Engineer: The target is Protein S100 from Camelidae: MLTDLEGAINNIIQVYHNYSLLKGNHHAIYRDDLKKLLETECPQFLKKKNTDTWFKELDINEDGAVNFEEFLILVIKVGLAAHEDIHKDTHKE

The starting nanobody, numbered sequentially along its chain, is: QVQLAESGGGLVQAGGSLRLSCAASGRDSNFNIMGWFRQAPGKERDFVAGIIIRGGVLYYADSVKGRFTITRDNYKNTLYLQMDSLKPEDTAVYYCKGVKYGSYSYIYEIVWGQGTLVTVSS

The two are predicted to dock like this:
């Protein structure tokens, strides 16, 4: 039985693998993969920043693909934004 | 043990249609990713079409866009490839691929079918 944190990490890894294992590459999310990932998993973040801008920010080593470490940057940014929105909701005065 | 079985291959004239089926069977036969690949004689196995099952996300190789349609019947646990407007260059052995995750998603299993031959004559 997975703990809640293990389950959350498992889901993050699963999302990465869904978009990086389909065409046979286990370690790469290309620009078209990222587009589908953002549209499906994180649509609210396309409203502020388009896929090309996201790809340039995430592809830190500039090899034309987003590896798992770089994907975690997306997860951190999404998590920080979601956490900030929760605190904004607590300012109902 | 989970298994994939392809069917529906055969000989068809150019411009014709075929529908391939890939039935998943065995214990724990719920895949996370499924897809079709093809291999012509003397060539590498190439991606054709695929689906990320949870989100319903569809992928197609550029060479088959608009001609091939991938679908899945969740009840029958069967993946289909409808192939229309077939060309001689579509001649290949077509393989079904499935990827299933273990309890931890860094643990995964790739399963291939045995293949079904599609021959498109001019």
């Amino acid at each position: 039985m997975l703990t809640d944190l293990e389950g959350a990490i498992n889901n993050i890894i699963q999302v990465y693998h869904n978009y990086s294992l389909l065409k046979g590459n286990h370690h790469a999310i290309y620009r078209d993969d990222l587009k589908k990932l953002l549209e499906t998993e994180c649509p609210q973040f396309l409203k502020k920043k388009n896929t090309d801008t996201w790809f340039k920010e995430l592809d830190i080593n500039e090899d034309g693909a987003v590896n798992f470490e770089e994907f975690l940057i997306l997860v951190i940014k999404v998590g920080l934004a979601a956490h900030e929105d929760i605190h904004k909701d607590t300012h109902k005065e | 043990q989970v298994q994939l079985a392809e069917s529906g291959g055969g000989l068809v004239q150019a411009g014709g249609s075929l529908r391939l089926s890939c039935a998943a069977s065995g214990r724990d036969s719920n895949f996370n990713i499924m897809g079709w690949f093809r291999q012509a004689p003397g060539k590498e196995r190439d991606f054709v079409a695929g689906i990320i099952i949870r989100g319903g996300v569809l992928y197609y190789a550029d060479s088959v866009k608009g001609r091939f349609t991938i679908t899945r019947d969740n009840y029958k646990n069967t993946l289909y490839l409808q192939m229309d407007s077939l060309k001689p260059e579509d001649t290949a052995v077509y393989y079904c691929k499935g990827v299933k995750y273990g309890s931890y998603s860094y643990i995964y299993e790739i399963v291939w079918g045995q293949g079904t031959l599609v021959t498109v004559s001019s």

Analyst: None of these binders has been made or assayed, so every structure and outcome is a prediction.

Engineer: The binder's Ile52 rests against target Asn18 and Tyr19. What does p.Ile52Asn do?

Analyst: It underperforms the starting design by a wide margin in silico. No reliable pose emerges, but a polar amide may be a poor substitute for the hydrophobic surface against target Tyr19.

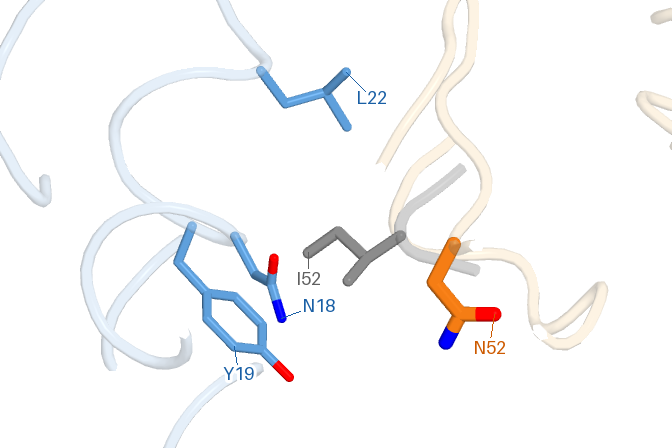
The p.Ile52Asn site, with the old side chain gray, the new one orange, and target Asn18, Tyr19 and Leu22 blue. Each close-up shows one of several predicted models, with close polar atoms joined by dashes; the description keeps to bonds found in a majority of the models.

Engineer: What about p.Gly50Met, p.Tyr59Asp and p.Ser105Tyr together? Gly50 grazes target Leu22, while Tyr59 contacts Leu22, Lys23 and Lys36 and hydrogen-bonds to Asp33. Ser105 hydrogen-bonds to target Asn10, Gln14 and His17 and touches Ile13.

Analyst: This variant underperforms, and its placement is uncertain. Losing the ring at 59 and putting an acid near target Asp33 could hurt, though no mutation is isolated.

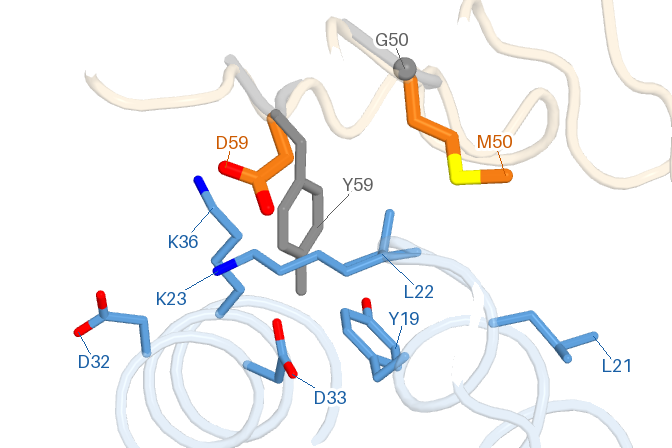
Mutations p.Tyr59Asp and p.Gly50Met with target Leu22, Lys23, Asp33 and Lys36.

Engineer: Suppose p.Tyr59Arg comes with p.Tyr101Lys and p.Tyr106Ser. Tyr101 lies against target Gln14 and His17 and hydrogen-bonds to Asn18, while Tyr106 skims Ile13 and His17.

Analyst: It underperforms heavily, with no dependable pose to explain why. Removing three aromatic rings plausibly strips away too much packing surface.

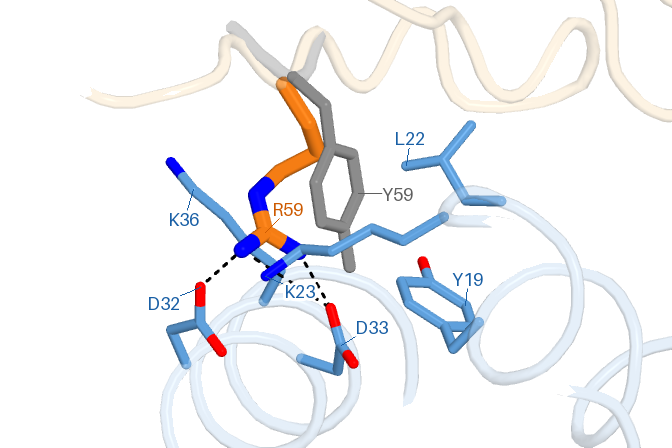
Mutation p.Tyr59Arg with target Leu22, Lys23, Asp33 and Lys36.

Engineer: And p.Gly50Asn, p.Gly55Ser and p.Tyr106Asp? Gly50 and Tyr106 touch the target only lightly, and Gly55 has no lasting contact.

Analyst: The variant greatly underperforms the start, which remains the running best. Its pose is unresolved, and those sparse original contacts don't explain the drop.

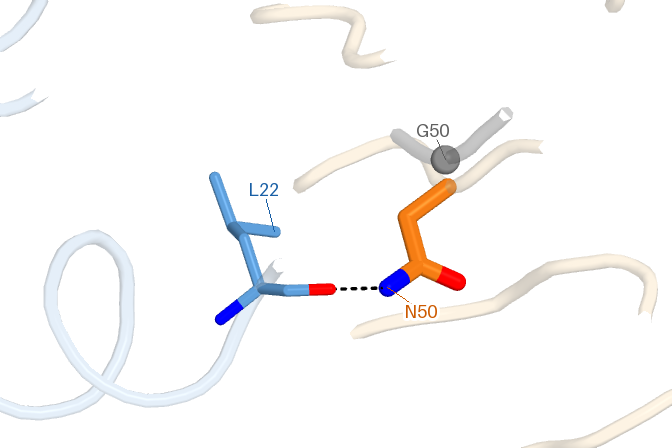
Mutation p.Gly50Asn with target Leu22.

Engineer: How does p.Gly55Val fare alone, at that same noncontacting glycine?

Analyst: It outperforms in silico and becomes the running best. Val55 reaches target Thr40, probably supplying packing that glycine cannot. Elsewhere, binder Tyr106 takes over from Ser105 against target Ile13.

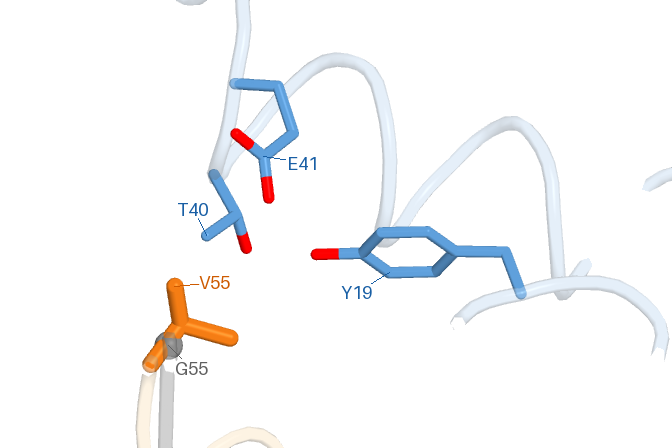
Mutation p.Gly55Val with target Tyr19, Thr40 and Glu41.

Engineer: With Val55 carried forward, what about p.Ile33Arg? Ile33 sits against target Asn18 and Leu22.

Analyst: That underperforms severely and yields no trustworthy pose. A long, charged side chain probably suits the hydrophobic surface of target Leu22 poorly.

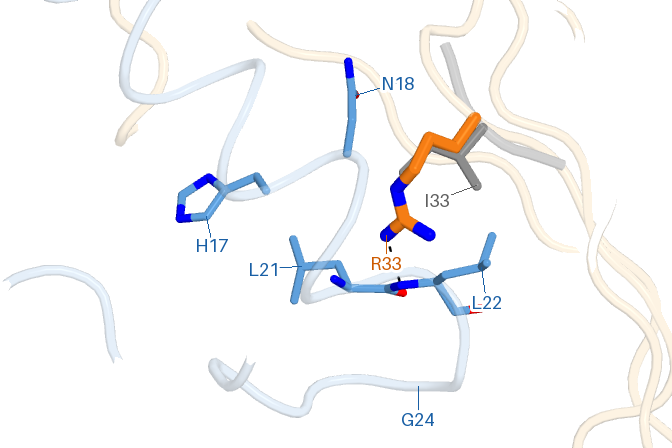
Mutation p.Ile33Arg with target Asn18, Leu21 and Leu22.

Engineer: Take p.Ile33Leu at that site, plus p.Tyr59Trp and p.Ser105Ala. In the running best, Tyr59 contacts target Leu22, Lys23, Asp33 and Lys36, and Ser105 touches Asn10 and bonds to it through the binder backbone.

Analyst: The trio outperforms, and all three are kept. Leu33 adds target Leu21, and Trp59 adds Tyr19 while retaining the Asp33 hydrogen bond. Ala105 nestles against target Ile13 and Gln14, its backbone bonding to Asn10 and His17. Binder Lys97 gains a bond to the target's Leu22 backbone, though Tyr101 loses packing against Asn18. Broader hydrophobic contact may explain the gain, but the credit can't be divided.

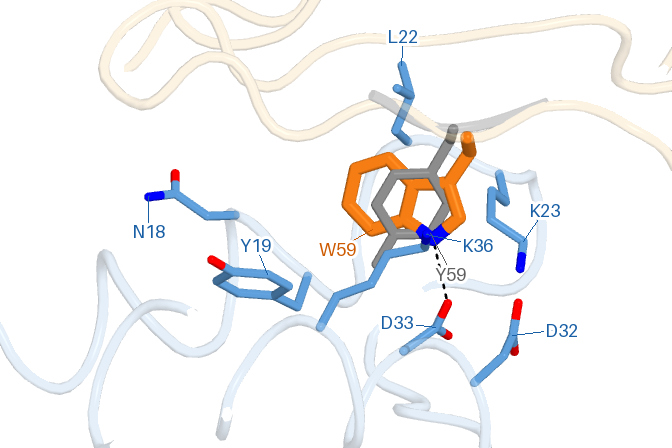
Mutation p.Tyr59Trp with target Tyr19, Leu22, Lys23, Asp33 and Lys36.

Engineer: Binder Tyr108 leans on target His17 and Leu21. What happens with p.Tyr108Ala?

Analyst: In silico, it underperforms by a long way. Ala108 makes no stable contact, and binder Lys97 loses its bond to target Leu22. A methyl group seems too short to cover this patch.

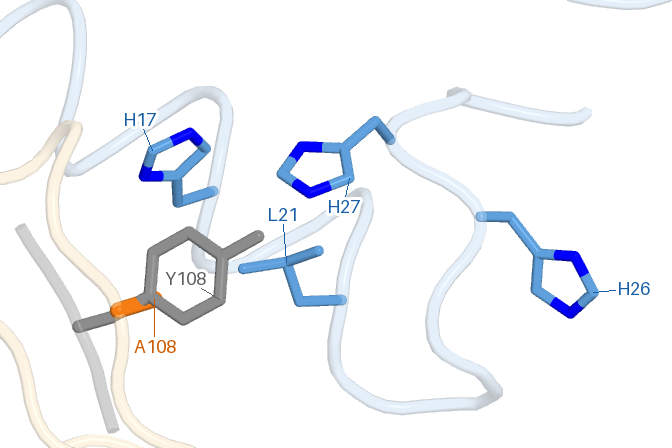
Mutation p.Tyr108Ala with target His17, Leu21, His26 and His27.

Engineer: How about p.Gly35Asp, p.Arg54Thr and p.Tyr101Ser? Gly35 brushes target Leu22, Arg54 has no persistent partner, and Tyr101 engages target Gln14, His17 and Asn18.

Analyst: Together they underperform sharply, without a credible pose. Either losing the tyrosine's ring and hydrogen bonds or placing a charge near target Leu22 might be responsible.

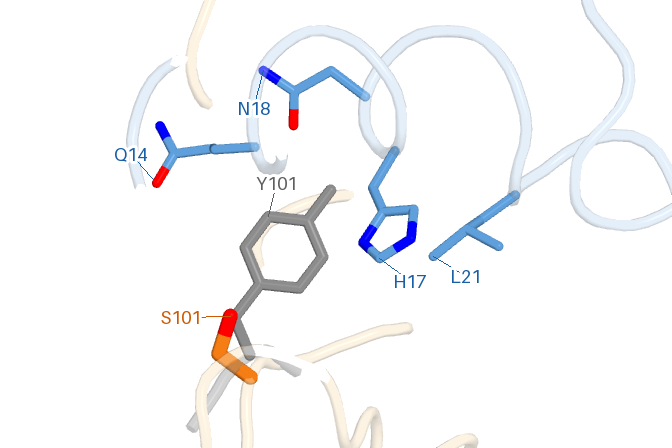
Mutation p.Tyr101Ser, overlaid on the earlier design's pose, with target Gln14, His17 and Asn18.

Engineer: Consider p.Val55Gly, p.Trp59Tyr and p.Ala105Pro. Val55 touches target Thr40, Trp59 spans target Tyr19, Leu22, Lys23, Asp33 and Lys36, and Ala105 lies along the target helix from Asn10 to His17.

Analyst: This combination underperforms. Gly55 and Pro105 hold no steady contacts, and Tyr59 misses target Tyr19, although binder Tyr101 regains packing against Asn18. Proline lacks a backbone NH to donate, which may matter, but the two reversions confound that reading.

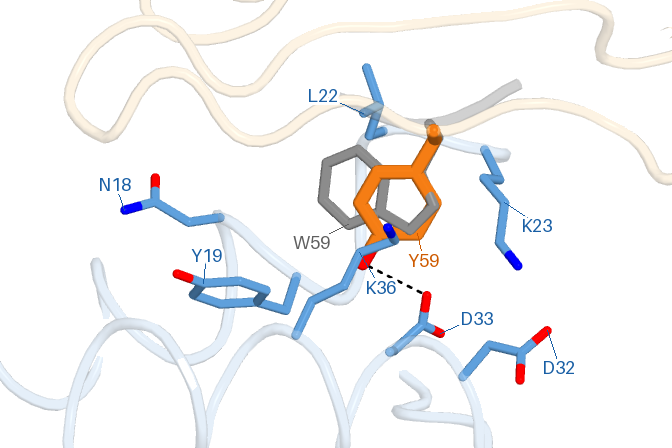
Mutation p.Trp59Tyr with target Tyr19, Leu22, Lys23, Asp33 and Lys36.

Engineer: What does p.Tyr108His do, where the tyrosine meets target His17 and Leu21?

Analyst: It underperforms, though less than alanine does. His108 keeps target Leu21 but loses His17. Binder Lys97 again loses its Leu22 bond, while Trp59 gains packing against target Asp33. The smaller ring apparently replaces only part of tyrosine's coverage.

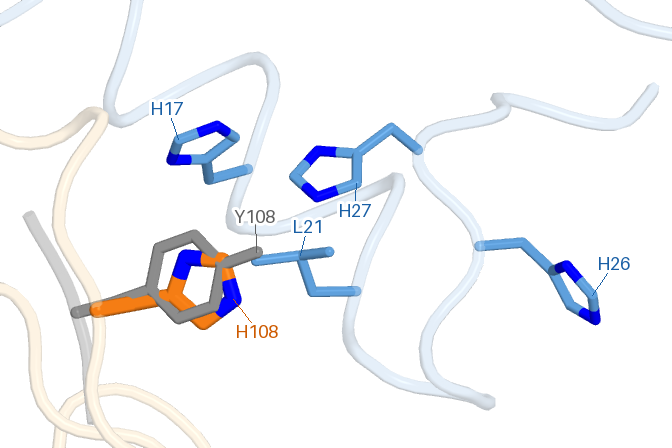
Mutation p.Tyr108His with target His17, Leu21, His26 and His27.

Engineer: And p.Leu33Gln, p.Lys97Leu and p.Tyr104Val? Leu33 contacts target Asn18, Leu21 and Leu22, Lys97 bonds to the backbone of both those leucines, and Tyr104 rests on target Leu2.

Analyst: The variant underperforms drastically in silico. Gln33 bonds to the target's His17 backbone but loses Leu21, while Leu97 and Val104 make only glancing contact. The new bond probably can't repay the lost packing and lysine bonds.

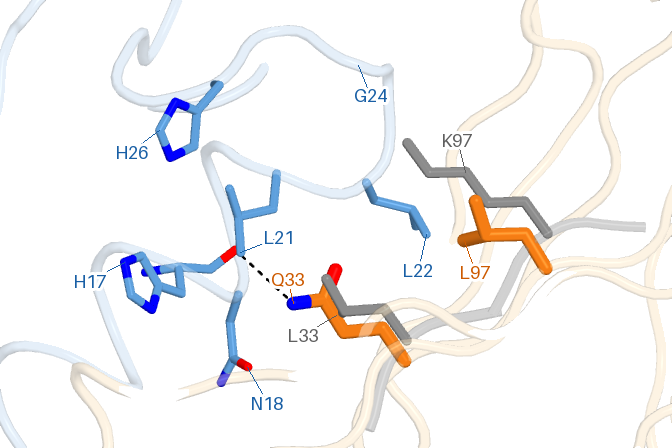
Mutations p.Leu33Gln and p.Lys97Leu with target His17, Asn18, Leu21 and Leu22.

Engineer: Trp59 covers target Tyr19, Leu22, Lys23 and Lys36 and bonds to Asp33. How does p.Trp59Gln compare?

Analyst: It underperforms the running best. Gln59 still bonds to target Asp33 but packs only against Lys23, suggesting that the ring's broad surface matters beyond its hydrogen bond.

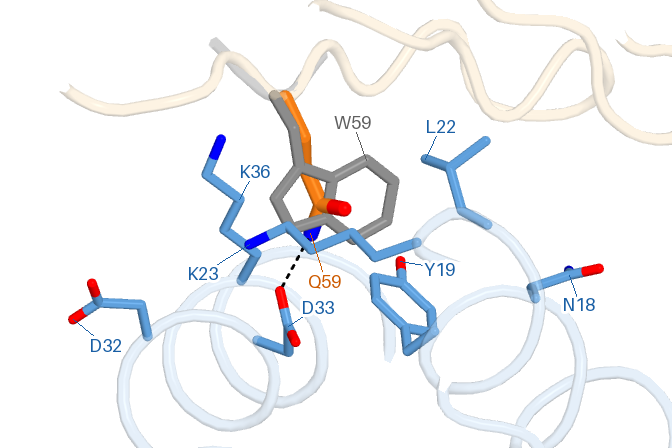
Mutation p.Trp59Gln with target Tyr19, Leu22, Lys23, Asp33 and Lys36.

Engineer: What of p.Val55Asn, p.Val99Ile and p.Ser103Glu? Val55 sits on target Thr40, Val99 grazes target Leu21, and Ser103 skims target Leu2 and Asn10.

Analyst: This set outperforms in silico and becomes the running best. Asn55 keeps target Thr40 and adds hydrogen bonds to Tyr19 and Glu41. Ile99 settles against target Leu21 and Leu22 as binder Leu33 gives up Leu21, and Glu103 only brushes target Asn10. The new bonds and packing are both plausible contributors, but neither is isolated.

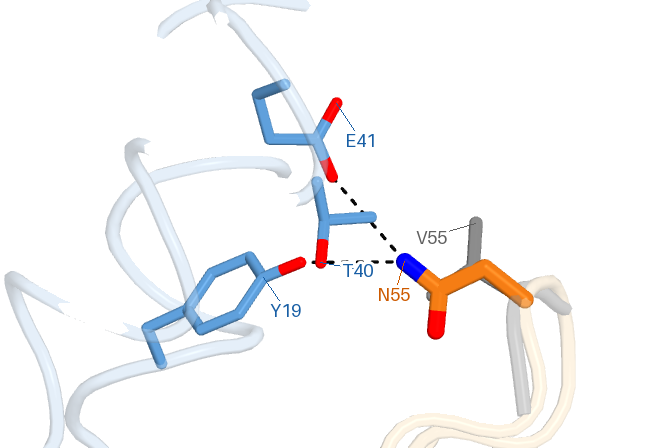
Mutation p.Val55Asn with target Tyr19, Thr40 and Glu41.

Engineer: Binder Arg54 now lightly touches target Gln14. What follows from p.Arg54Lys?

Analyst: The two designs come out about level, so arginine stays. Lys54 has no consistent contact, and swapping positive residues at the periphery probably changes little.

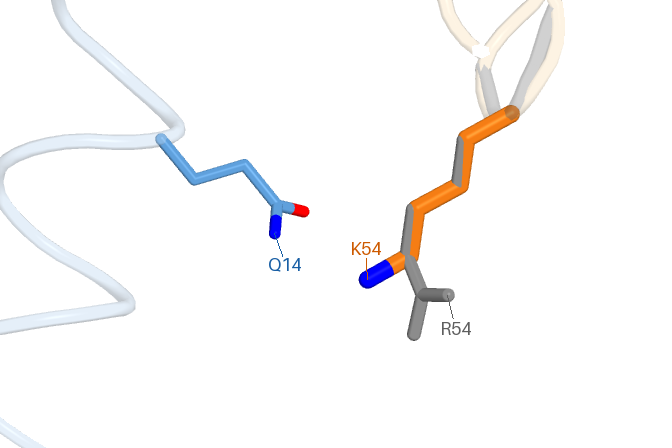
Mutation p.Arg54Lys with target Gln14.

Engineer: How about p.Lys97Tyr, p.Tyr104Asn and p.Tyr106Gly? Lys97 bonds to the target's Leu22 backbone, and Tyr104 and Tyr106 cover target Leu2 and Ile13, respectively.

Analyst: That variant underperforms. Tyr97 preserves the bond, but Asn104 and Gly106 scarcely reach the target. Binder Phe37, Phe47 and Ile99 lose target Lys23, Leu22 and Leu21, respectively. These losses seem to outweigh the packing gained by binder Leu33 and Trp59.

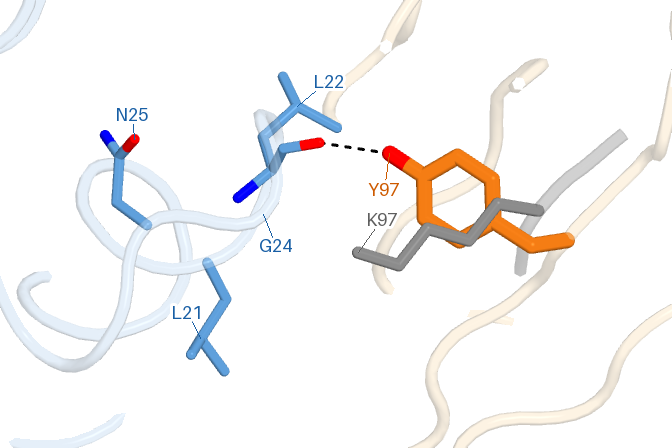
Mutation p.Lys97Tyr with target Leu21, Leu22, Gly24 and Asn25.

Engineer: Binder Glu109 has no regular partner on the target. What does p.Glu109Arg do?

Analyst: It roughly matches the running best and isn't adopted. Arg109 also finds no partner, which probably explains why reversing the charge matters so little.

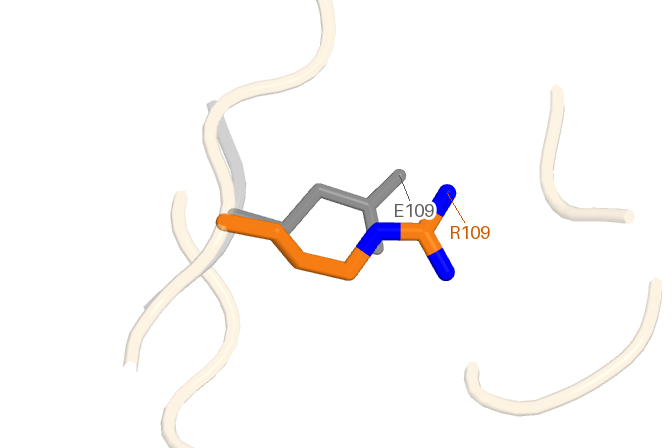
Mutation p.Glu109Arg, with no target residue near enough to draw.

Engineer: Which design is best overall?

Analyst: The one carrying p.Ile33Leu, p.Gly55Asn, p.Tyr59Trp, p.Val99Ile, p.Ser103Glu and p.Ser105Ala. It far outperforms the start in silico, with moderate confidence in its predicted interface.

Its sequence is: QVQLAESGGGLVQAGGSLRLSCAASGRDSNFNLMGWFRQAPGKERDFVAGIIIRNGVLWYADSVKGRFTITRDNYKNTLYLQMDSLKPEDTAVYYCKGIKYGEYAYIYEIVWGQGTLVTVSS

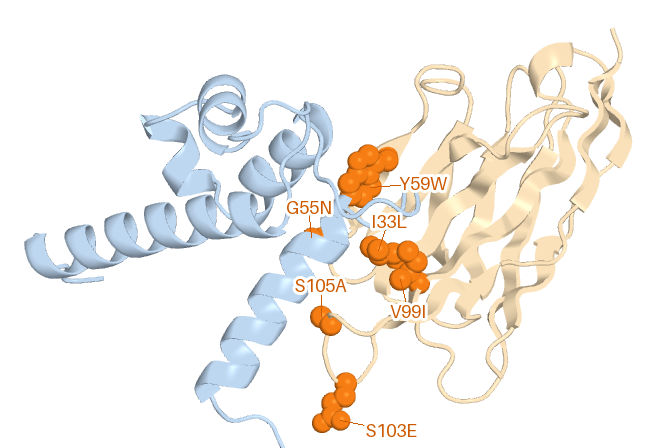
The final complex, with the target pale blue, the binder pale orange, and side chains differing from the start as orange spheres.

Engineer: What does this target want from a binder?

Analyst: The predictions favor hydrophobic cover around target Tyr19, Leu21 and Leu22, supplied by binder Leu33, Ile52 and Ile99, with framework Phe37 and Phe47 against target Lys23. They favor large aromatics at binder positions 59 and 108: tryptophan to span target Tyr19, Lys23 and Lys36 while bonding to Asp33, and tyrosine to cover His17 and Leu21.

Polar groups appear to fit where they have partners, as with Asn55 at target Tyr19 and Glu41, Lys97 at the target's Leu22 backbone, and Tyr101 at target Asn18. The favored design also keeps a small residue at binder position 105, flanked by tyrosines. The preferences at these positions rest on combined mutations, so they are less certain.

The predictions argue against arginine at binder position 33, asparagine at 52, and smaller side chains at 59 or 108. Above all, they discourage giving up broad packing, even when a hydrogen bond survives.